Tuning a minibinder against an RNA 2',3'-cyclic phosphodiesterase

The target was this phosphodiesterase from a Spirochaetota bacterium: MRTFLAVTPPIELARELFKSRVPLRNAWSGVRWVKPENFHITLIFLGEQDEALVKKIRKAVFMALVGIKDFEITLNGAGSFGQVSRPKVFIERVEKGREELEILRSAICYRLESPADCEQGRYRPHLTLGRSRRRGLKGPAGGGLLPPEVKTENLRTFPAGEVILYQSILQPEGVQYIGLESWRLH

The starting binder had 70 residues: HFGPIKVFLISETELNGVIIKVVRVEVDGRTFYAKVFKDEEGNVLVEVLAKQGISPELKKEIEKVIKALQ

Folding the sequences together gives this model.
């Protein structure tokens, strides 16, 4: 069972963000764009898990959240990971809430038996808008992420009120995320 | 031998008589986070939230500094 832990924006905010990024999607071909119902900020990619490992994850998350307050996340600005001329990942940047996301991830990882993602040296919280395909990636003629007249800034603020354990299922029509459990922050 | 260890309060909560703090720790250009539990009898437990990239000696020194501040 392929799983990850995430914080998820409200669906209305996700839909508005998706609509606001039509210029980005028009500027780039050869990209698998994420549907708004699949928008999230990943905390920890857990990989393949059986039911016994899921039970340990539930306990680790429950214990990790003890004493951690809710917080707000501000998304502001289209960006990318990878080479500027050939992005691998198209993202929305996290402006406010980065430290809180890092604390939350660290508290959960502290309780886990070292999944590979917890051993990486840098956590860069973000919301993935899309991923380049192996072939056919083509961007704006001017070489930037967006046409010059299009703003990258697009401020969105939402509460990070819960952590969600997702199952990721690859299907012919694309990836499906199923929420297995959630934990509220207070 | 480590440089000055700076501790900054991030948040404080209370659950069933236990005070729970989250702190940011800065030392030698590095940042760590910790949870600090203090019960009603004054007993203190420190959890430095790092499994990788911290020596046992540095972890001990961070715990010592945090406990002294409680």
């Amino acid at each position: 069972m392929r799983t990850f832990l995430a914080v998820t924006p409200p669906i209305e905010l996700a839909r508005e963000l998706f609509k606001s990024r039509v210029p980005l999607r028009n500027a780039w071909s050869g990209v698998r764009w994420v549907k708004p119902e699949n928008f999230h900020i990943t905390l920890i990619f857990l990989g393949e898990q059986d039911e016994a490992l899921v039970k340990k994850i539930r306990k680790a998350v429950f214990m990790a959240l003890v004493g951690i307050k809710d917080f707000e996340i501000t998304l502001n600005g289209a960006g990318s990971f990878g080479q500027v001329s050939r992005p691998k990942v198209f993202i929305e940047r996290v402006e406010k809430g980065r430290e809180e996301l890092e604390i939350l991830r660290s508290a959960i990882c502290y309780r886990l038996e070292s999944p590979a993602d917890c051993e990486q040296g840098r956590y860069r919280p973000h919301l993935t808008l899309g991923r380049s395909r192996r072939r056919g990636l083509k961007g704006p003629a001017g070489g930037g992420l967006l046409p010059p007249e299009v703003k990258t800034e697009n401020l969105r603020t939402f509460p990070a009120g819960e952590v969600i354990l997702y199952q990721s299922i690859l299907q012919p029509e694309g990836v499906q995320y199923i929420g297995l459990e959630s934990w509220r922050l207070h | 031998h480590f440089g000055p260890i700076k501790v900054f309060l991030i948040s404080e909560t209370e659950l069933n008589g236990v005070i729970i703090k989250v702190v940011r720790v800065e030392v030698d250009g590095r940042t760590f986070y910790a949870k600090v539990f203090k019960d009603e009898e004054g007993n203190v437990l420190v959890e430095v939230l790092a499994k990788q990239g911290i020596s046992p000696e540095l972890k001990k020194e961070i715990e010592k500094v945090i406990k002294a501040l409680q």

All structures and changes in binding described here were predicted by computation, and none was observed experimentally.

The site centered on the target helix carrying E99 to R111, with target residues M63 to K69 alongside. Binder residues I10, V22 and Y33 surrounded target I103, while binder L49 lay against target S106, A107 and Y110. Salt bridges flanked this patch, from binder R24 to target E99 and from binder E47 to target R111. The binder's K35 and K51 hydrogen-bonded to the target backbone.

Each trial mutated the template, meaning the best binder so far, and was compared with it.

Trial 1, I20M/V48Y, scored below the template. Methionine kept the contact with target G67 and also reached V66, while tyrosine, like the valine before it, only grazed target Y110. Binder Q52 lost contact with target E119, but other contacts were gained, leaving no clear explanation.

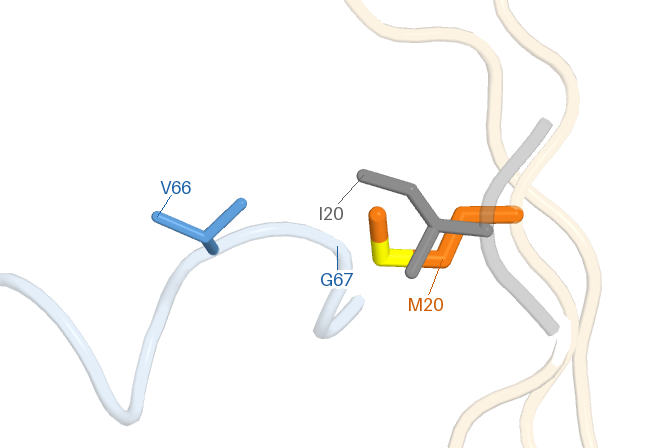
I20M near target V66 and G67, with the old side chain gray, the new one orange and target residues blue. In every panel, a dashed line is a polar contact in that particular model; a bond that most other predictions lack is treated as absent in the text.

With K51R/Q52G in trial 2, predicted binding was about unchanged. Lysine had touched target Y110 and hydrogen-bonded to the backbone of Y110 and L112, whereas arginine rested against target C109. Glycine gave up the contact with target E119. Those particular interactions seemed dispensable, at least while position 51 stayed positive.

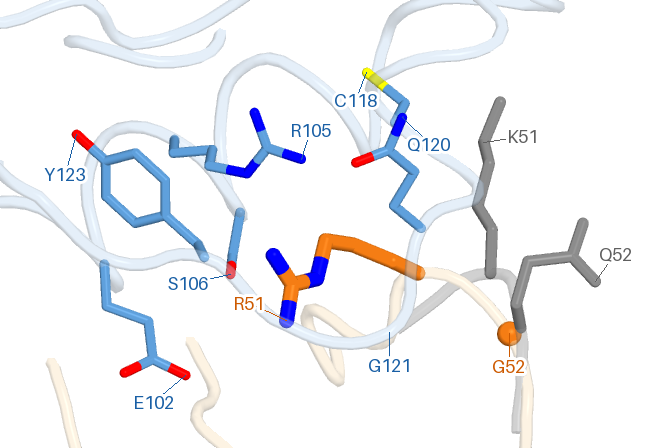
K51R/Q52G, with target residues including S106, C118 and Q120.

Trial 3, Y33H/E47I, was predicted to bind far worse, and the binder could not be placed reliably. Y33 had hydrogen-bonded to target E99 and touched I103, and E47 had paired with target R111. Isoleucine cannot form that salt bridge, although this trial alone could not apportion the blame.

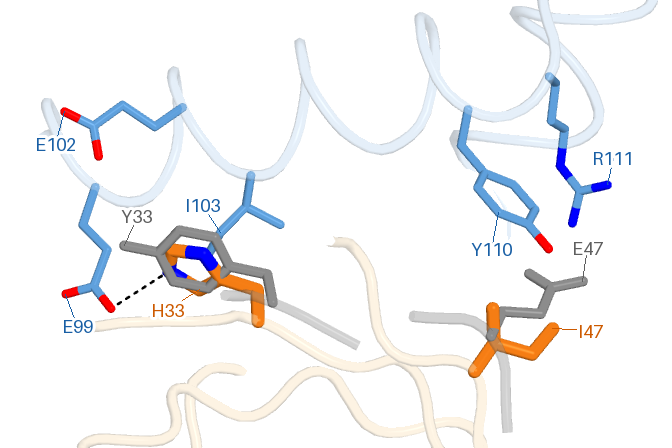
Y33H/E47I, with target E99, I103, Y110 and R111.

In trial 4, E12A/K51E had a strongly negative predicted effect and left the binding geometry uncertain. E12 had only brushed target K69, so the charge reversal was the likelier cause. Backbone carbonyls at the end of a helix suit a positive hydrogen-bond donor such as lysine and tend to repel glutamate.

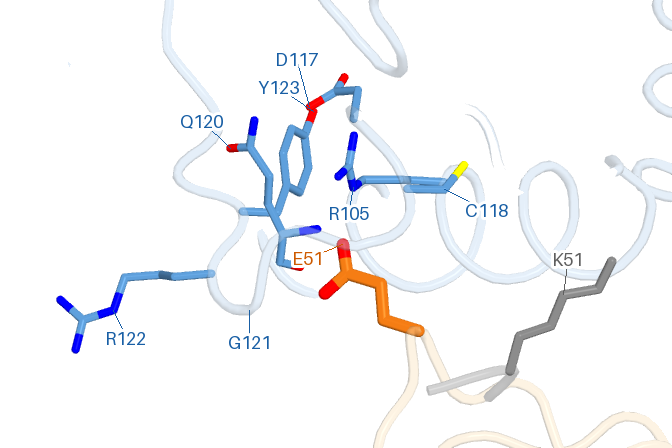
K51E laid onto the template's pose, near target R105, C118 and Q120.

Trial 5 combined E47I/K51E and scored far below the template, again without a dependable arrangement. The pair removed both the partner of target R111 and the donor to the backbone of target Y110 and L112. Either loss might have been enough.

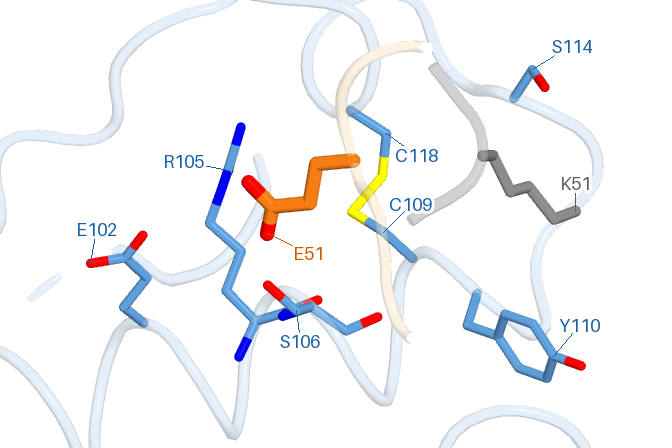
K51E overlaid on the template's pose, near target C109, Y110 and S114.

For I20V/E47Q, trial 6, predicted binding was much weaker, and no clear binding mode emerged. Valine shortened the side chain facing target G67. Glutamine kept glutamate's shape without its charge, which suggested that attraction to target R111 mattered, though I20V could have contributed.

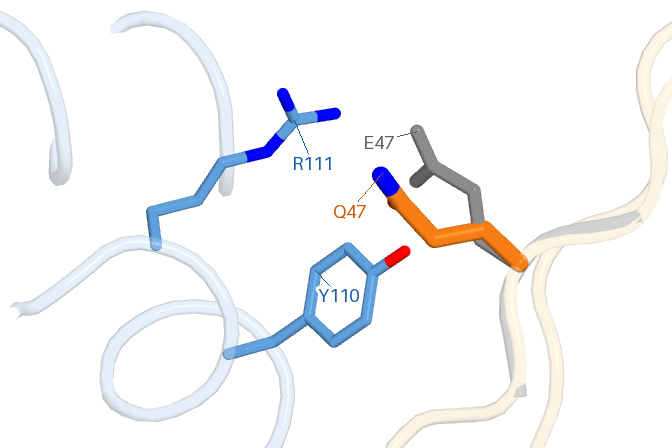
E47Q laid onto the template's pose, beside target Y110 and R111.

Trial 7, V22L/L49V, greatly underperformed in silico, with no trustworthy placement. V22 had touched target I103, and L49 had covered target S106, A107 and Y110. Both replacements were still hydrophobic, so shape was the probable problem. Valine, for instance, may have been too short to span leucine's patch.

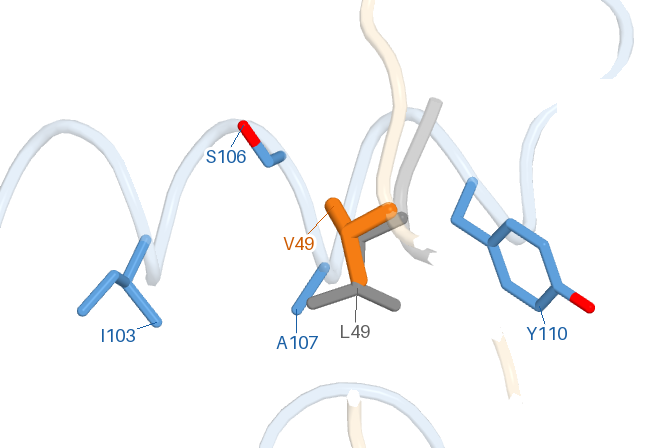
L49V overlaid on the template's pose, facing target I103, S106, A107 and Y110.

Trial 8, I10V/Q52P, scored about level with the template. Valine only skimmed target I103, where isoleucine had made firm contact, and proline kept glutamine's contact with target E119. Binder K51 stopped leaning on target Y110. Both mutated positions appeared to have some latitude.

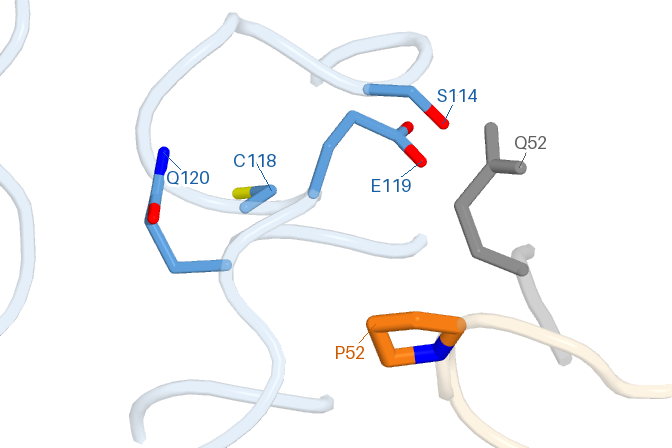
Q52P near target S114, C118, E119 and Q120.

In trial 9, L49Q/Q52E was predicted to bind much worse, and its position on the target was unresolved. Glutamine brought a polar amide to where leucine had met target A107 and Y110, while glutamate put a negative charge where Q52 had met target E119. Both were plausible costs.

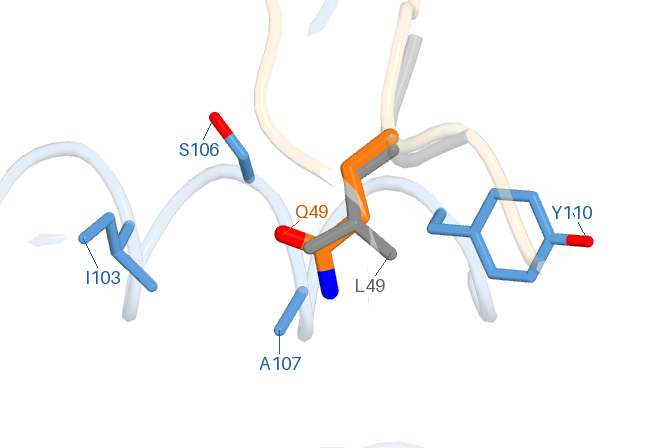
L49Q laid onto the template's pose, facing target I103, S106, A107 and Y110.

Trial 10, Y33H/G53L, outperformed the template in silico. Histidine preserved tyrosine's hydrogen bond to target E99 and its packing against E99 and I103. Neither glycine nor leucine at 53 touched the target consistently, so the contacts did not explain the gain or show which mutation supplied it. The result did point toward E47I as the trouble in trial 3. Y33H/G53L was carried forward as the new template.

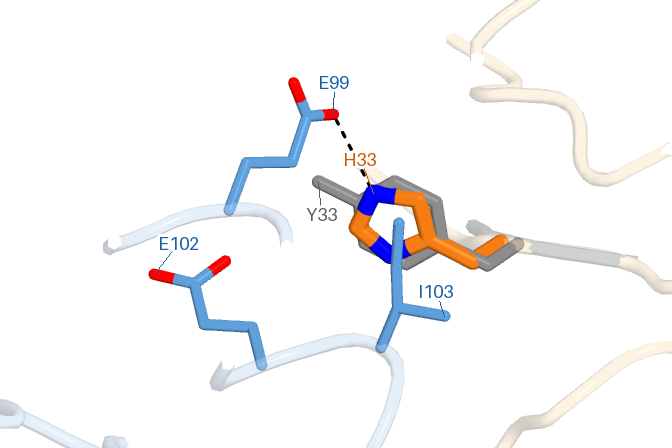
Y33H beside target E99, E102 and I103.

Predicted binding was weaker with H33W/K51M in trial 11. Tryptophan retained histidine's contacts and added target E102, though binder I10 came away from target I103. Methionine touched target Y110 but could not make lysine's backbone hydrogen bonds, which in this template went to target C109 and L112. Losing the charged donor may have outweighed the added packing.

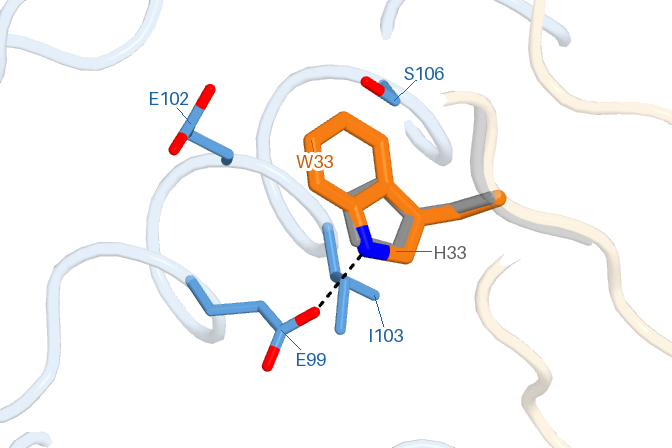
H33W beside target E99, E102, I103 and S106.

Trial 12, N43K/K51R, had a roughly neutral predicted effect. Position 43 had no lasting target contact before or after. Arginine again exchanged the backbone hydrogen bonds for contact with target C109, supporting the inference that positive charge at 51 counted for more than exact geometry.

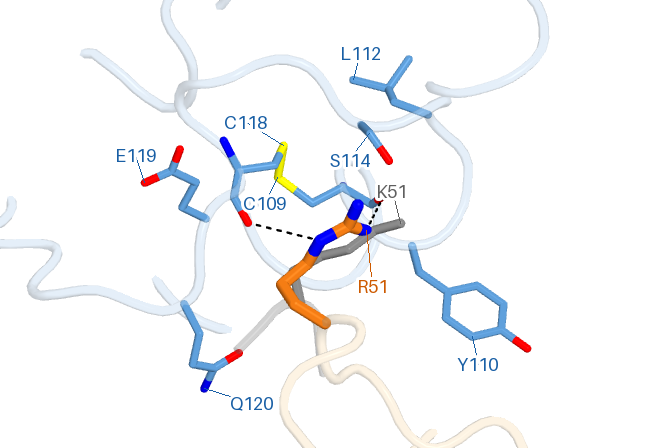
K51R near target C109, Y110, L112 and S114.

Trial 13, I10F/L49Q, scored far below the template. Phenylalanine extended isoleucine's contact with target I103 to E99 and E100, and glutamine touched the same target residues as leucine. However, binder I20 lost target V66, and binder K51 lost its hydrogen bond to target L112. Partly burying a polar amide probably carried a cost despite the preserved contacts, although the bulkier ring could not be excluded.

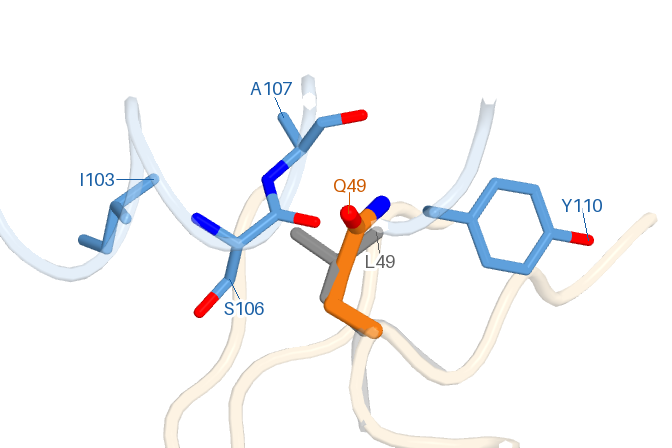
L49Q facing target I103, S106, A107 and Y110.

With V22I/T31K in trial 14, predicted binding was stronger. Isoleucine kept valine's contact with target I103, and lysine formed a salt bridge with target E102, where threonine had had no stable partner. Binder Q52 gained a hydrogen bond to target S114, while binder I10 and I20 lost their contacts with target I103 and V66, respectively. The new charge pair was an attractive explanation, but neither mutation was tested alone. Both joined the template.

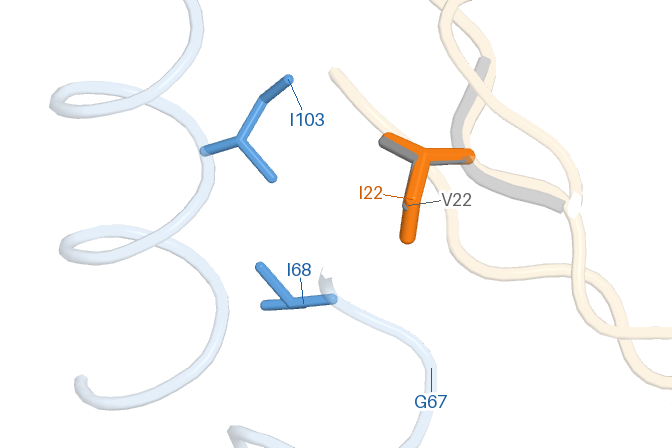
V22I near target G67, I68 and I103.

The predicted effect of H33K/K35V, trial 15, was strongly negative, and the complex could not be modelled with confidence. Valine had no side-chain donor to replace K35's hydrogen bonds to the backbone of target A64 and V66. Lysine at 33 offered a charge suited to target E99 but lacked the ring that had lain against I103. Either change could have undone the fit.

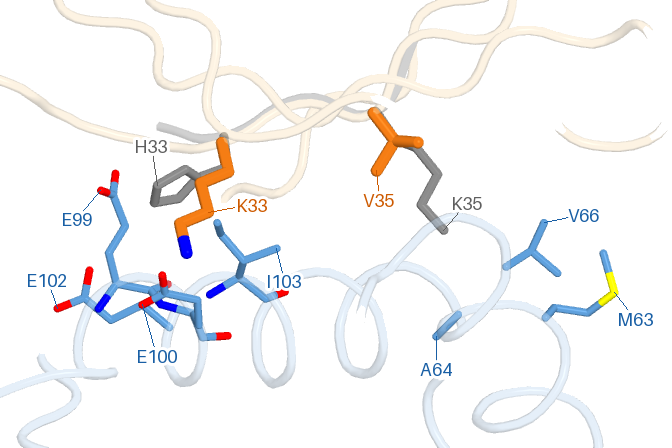
H33K/K35V overlaid on the template's pose, with target A64, V66, E99 and I103.

Trial 16, R24N/K51P, underperformed in silico by a wide margin. Short, neutral asparagine hardly reached target E99, arginine's salt-bridge partner, and proline lost lysine's hold on target Y110 and L112. The links from binder K31 to target E102 and binder Q52 to target S114 also disappeared, suggesting a looser grip at both ends of the helix.

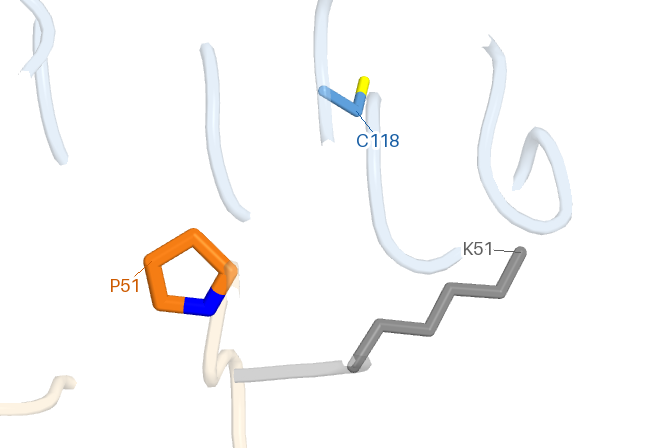
K51P near target C118, with the old binder laid onto the new pose.

In trial 17, S11D/K31V was predicted to bind far worse. Aspartate turned serine's glancing contact with target K69 into a salt bridge, while valine abolished the bridge to target E102. Binder Q52 also lost its bond to target S114. The salt bridges were apparently not interchangeable, though aspartate may have had costs of its own.

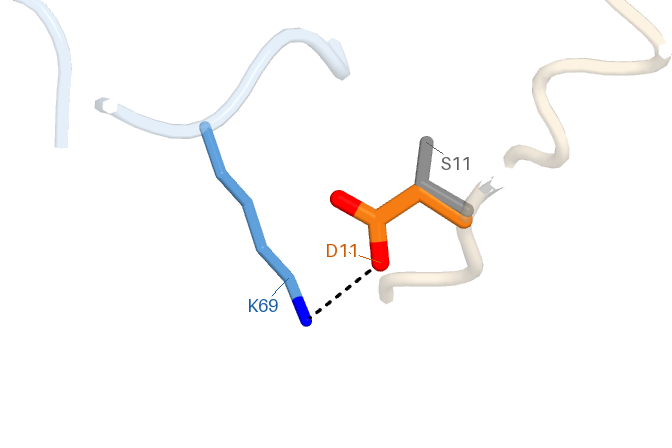
S11D beside target K69.

Trial 18, S11T/E40K, left predicted binding about the same. Threonine sat more fully against target K69 than serine had, and position 40 made no persistent contact with either charge. Extra contact with K69 seemed to offer little.

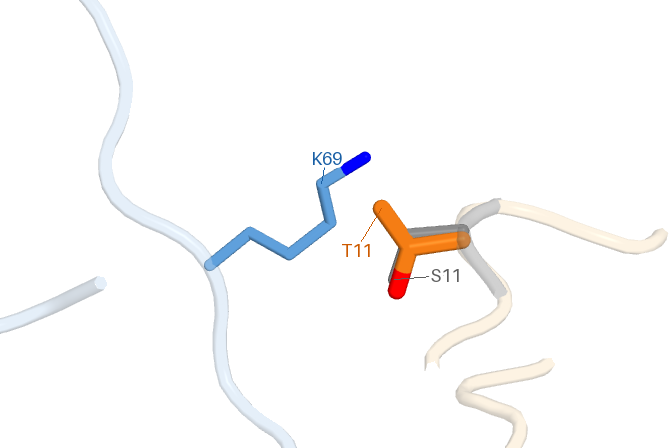
S11T beside target K69.

The best design came from trial 14, carried V22I/T31K/Y33H/G53L, and was predicted to bind far better than the start, with a confidently modelled interface. Its sequence was: HFGPIKVFLISETELNGVIIKIVRVEVDGRKFHAKVFKDEEGNVLVEVLAKQLISPELKKEIEKVIKALQ

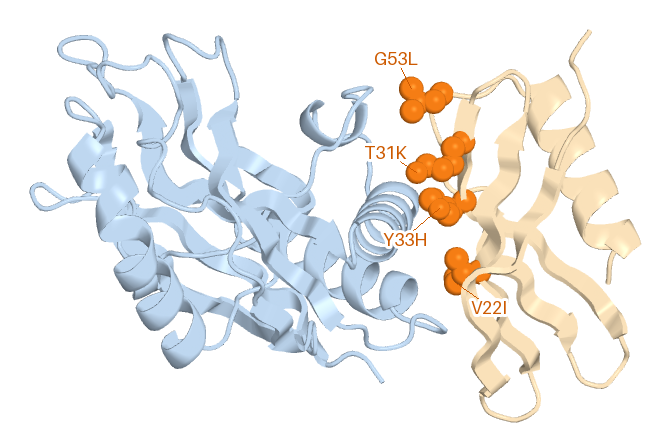
The final complex, with the target pale blue, the binder pale orange and the side chains of V22I/T31K/Y33H/G53L as orange spheres.

Because mutations came in pairs, the preferences at single positions remained inferences. The predictions favored a hydrophobic center, with binder L49 against target A107 and Y110, and a beta-branched residue at binder 22, isoleucine in the best design, against target I103. Beside it they favored a hydrogen-bonding ring such as histidine at 33, facing target E99. Around this center they favored complementary charges, with binder R24, K31 and E47 meeting target E99, E102 and R111, respectively. They also favored binder K35 at the backbone of target A64 and V66, and lysine or arginine at binder 51 near the end of the target helix.

The predictions disfavored designs that shortened L49 or made it polar, neutralized E47, or removed the positive charge at binder 24, 31, 35 or 51. Adding contacts through bulkier side chains, or at target K69, brought no predicted gain in the combinations tried.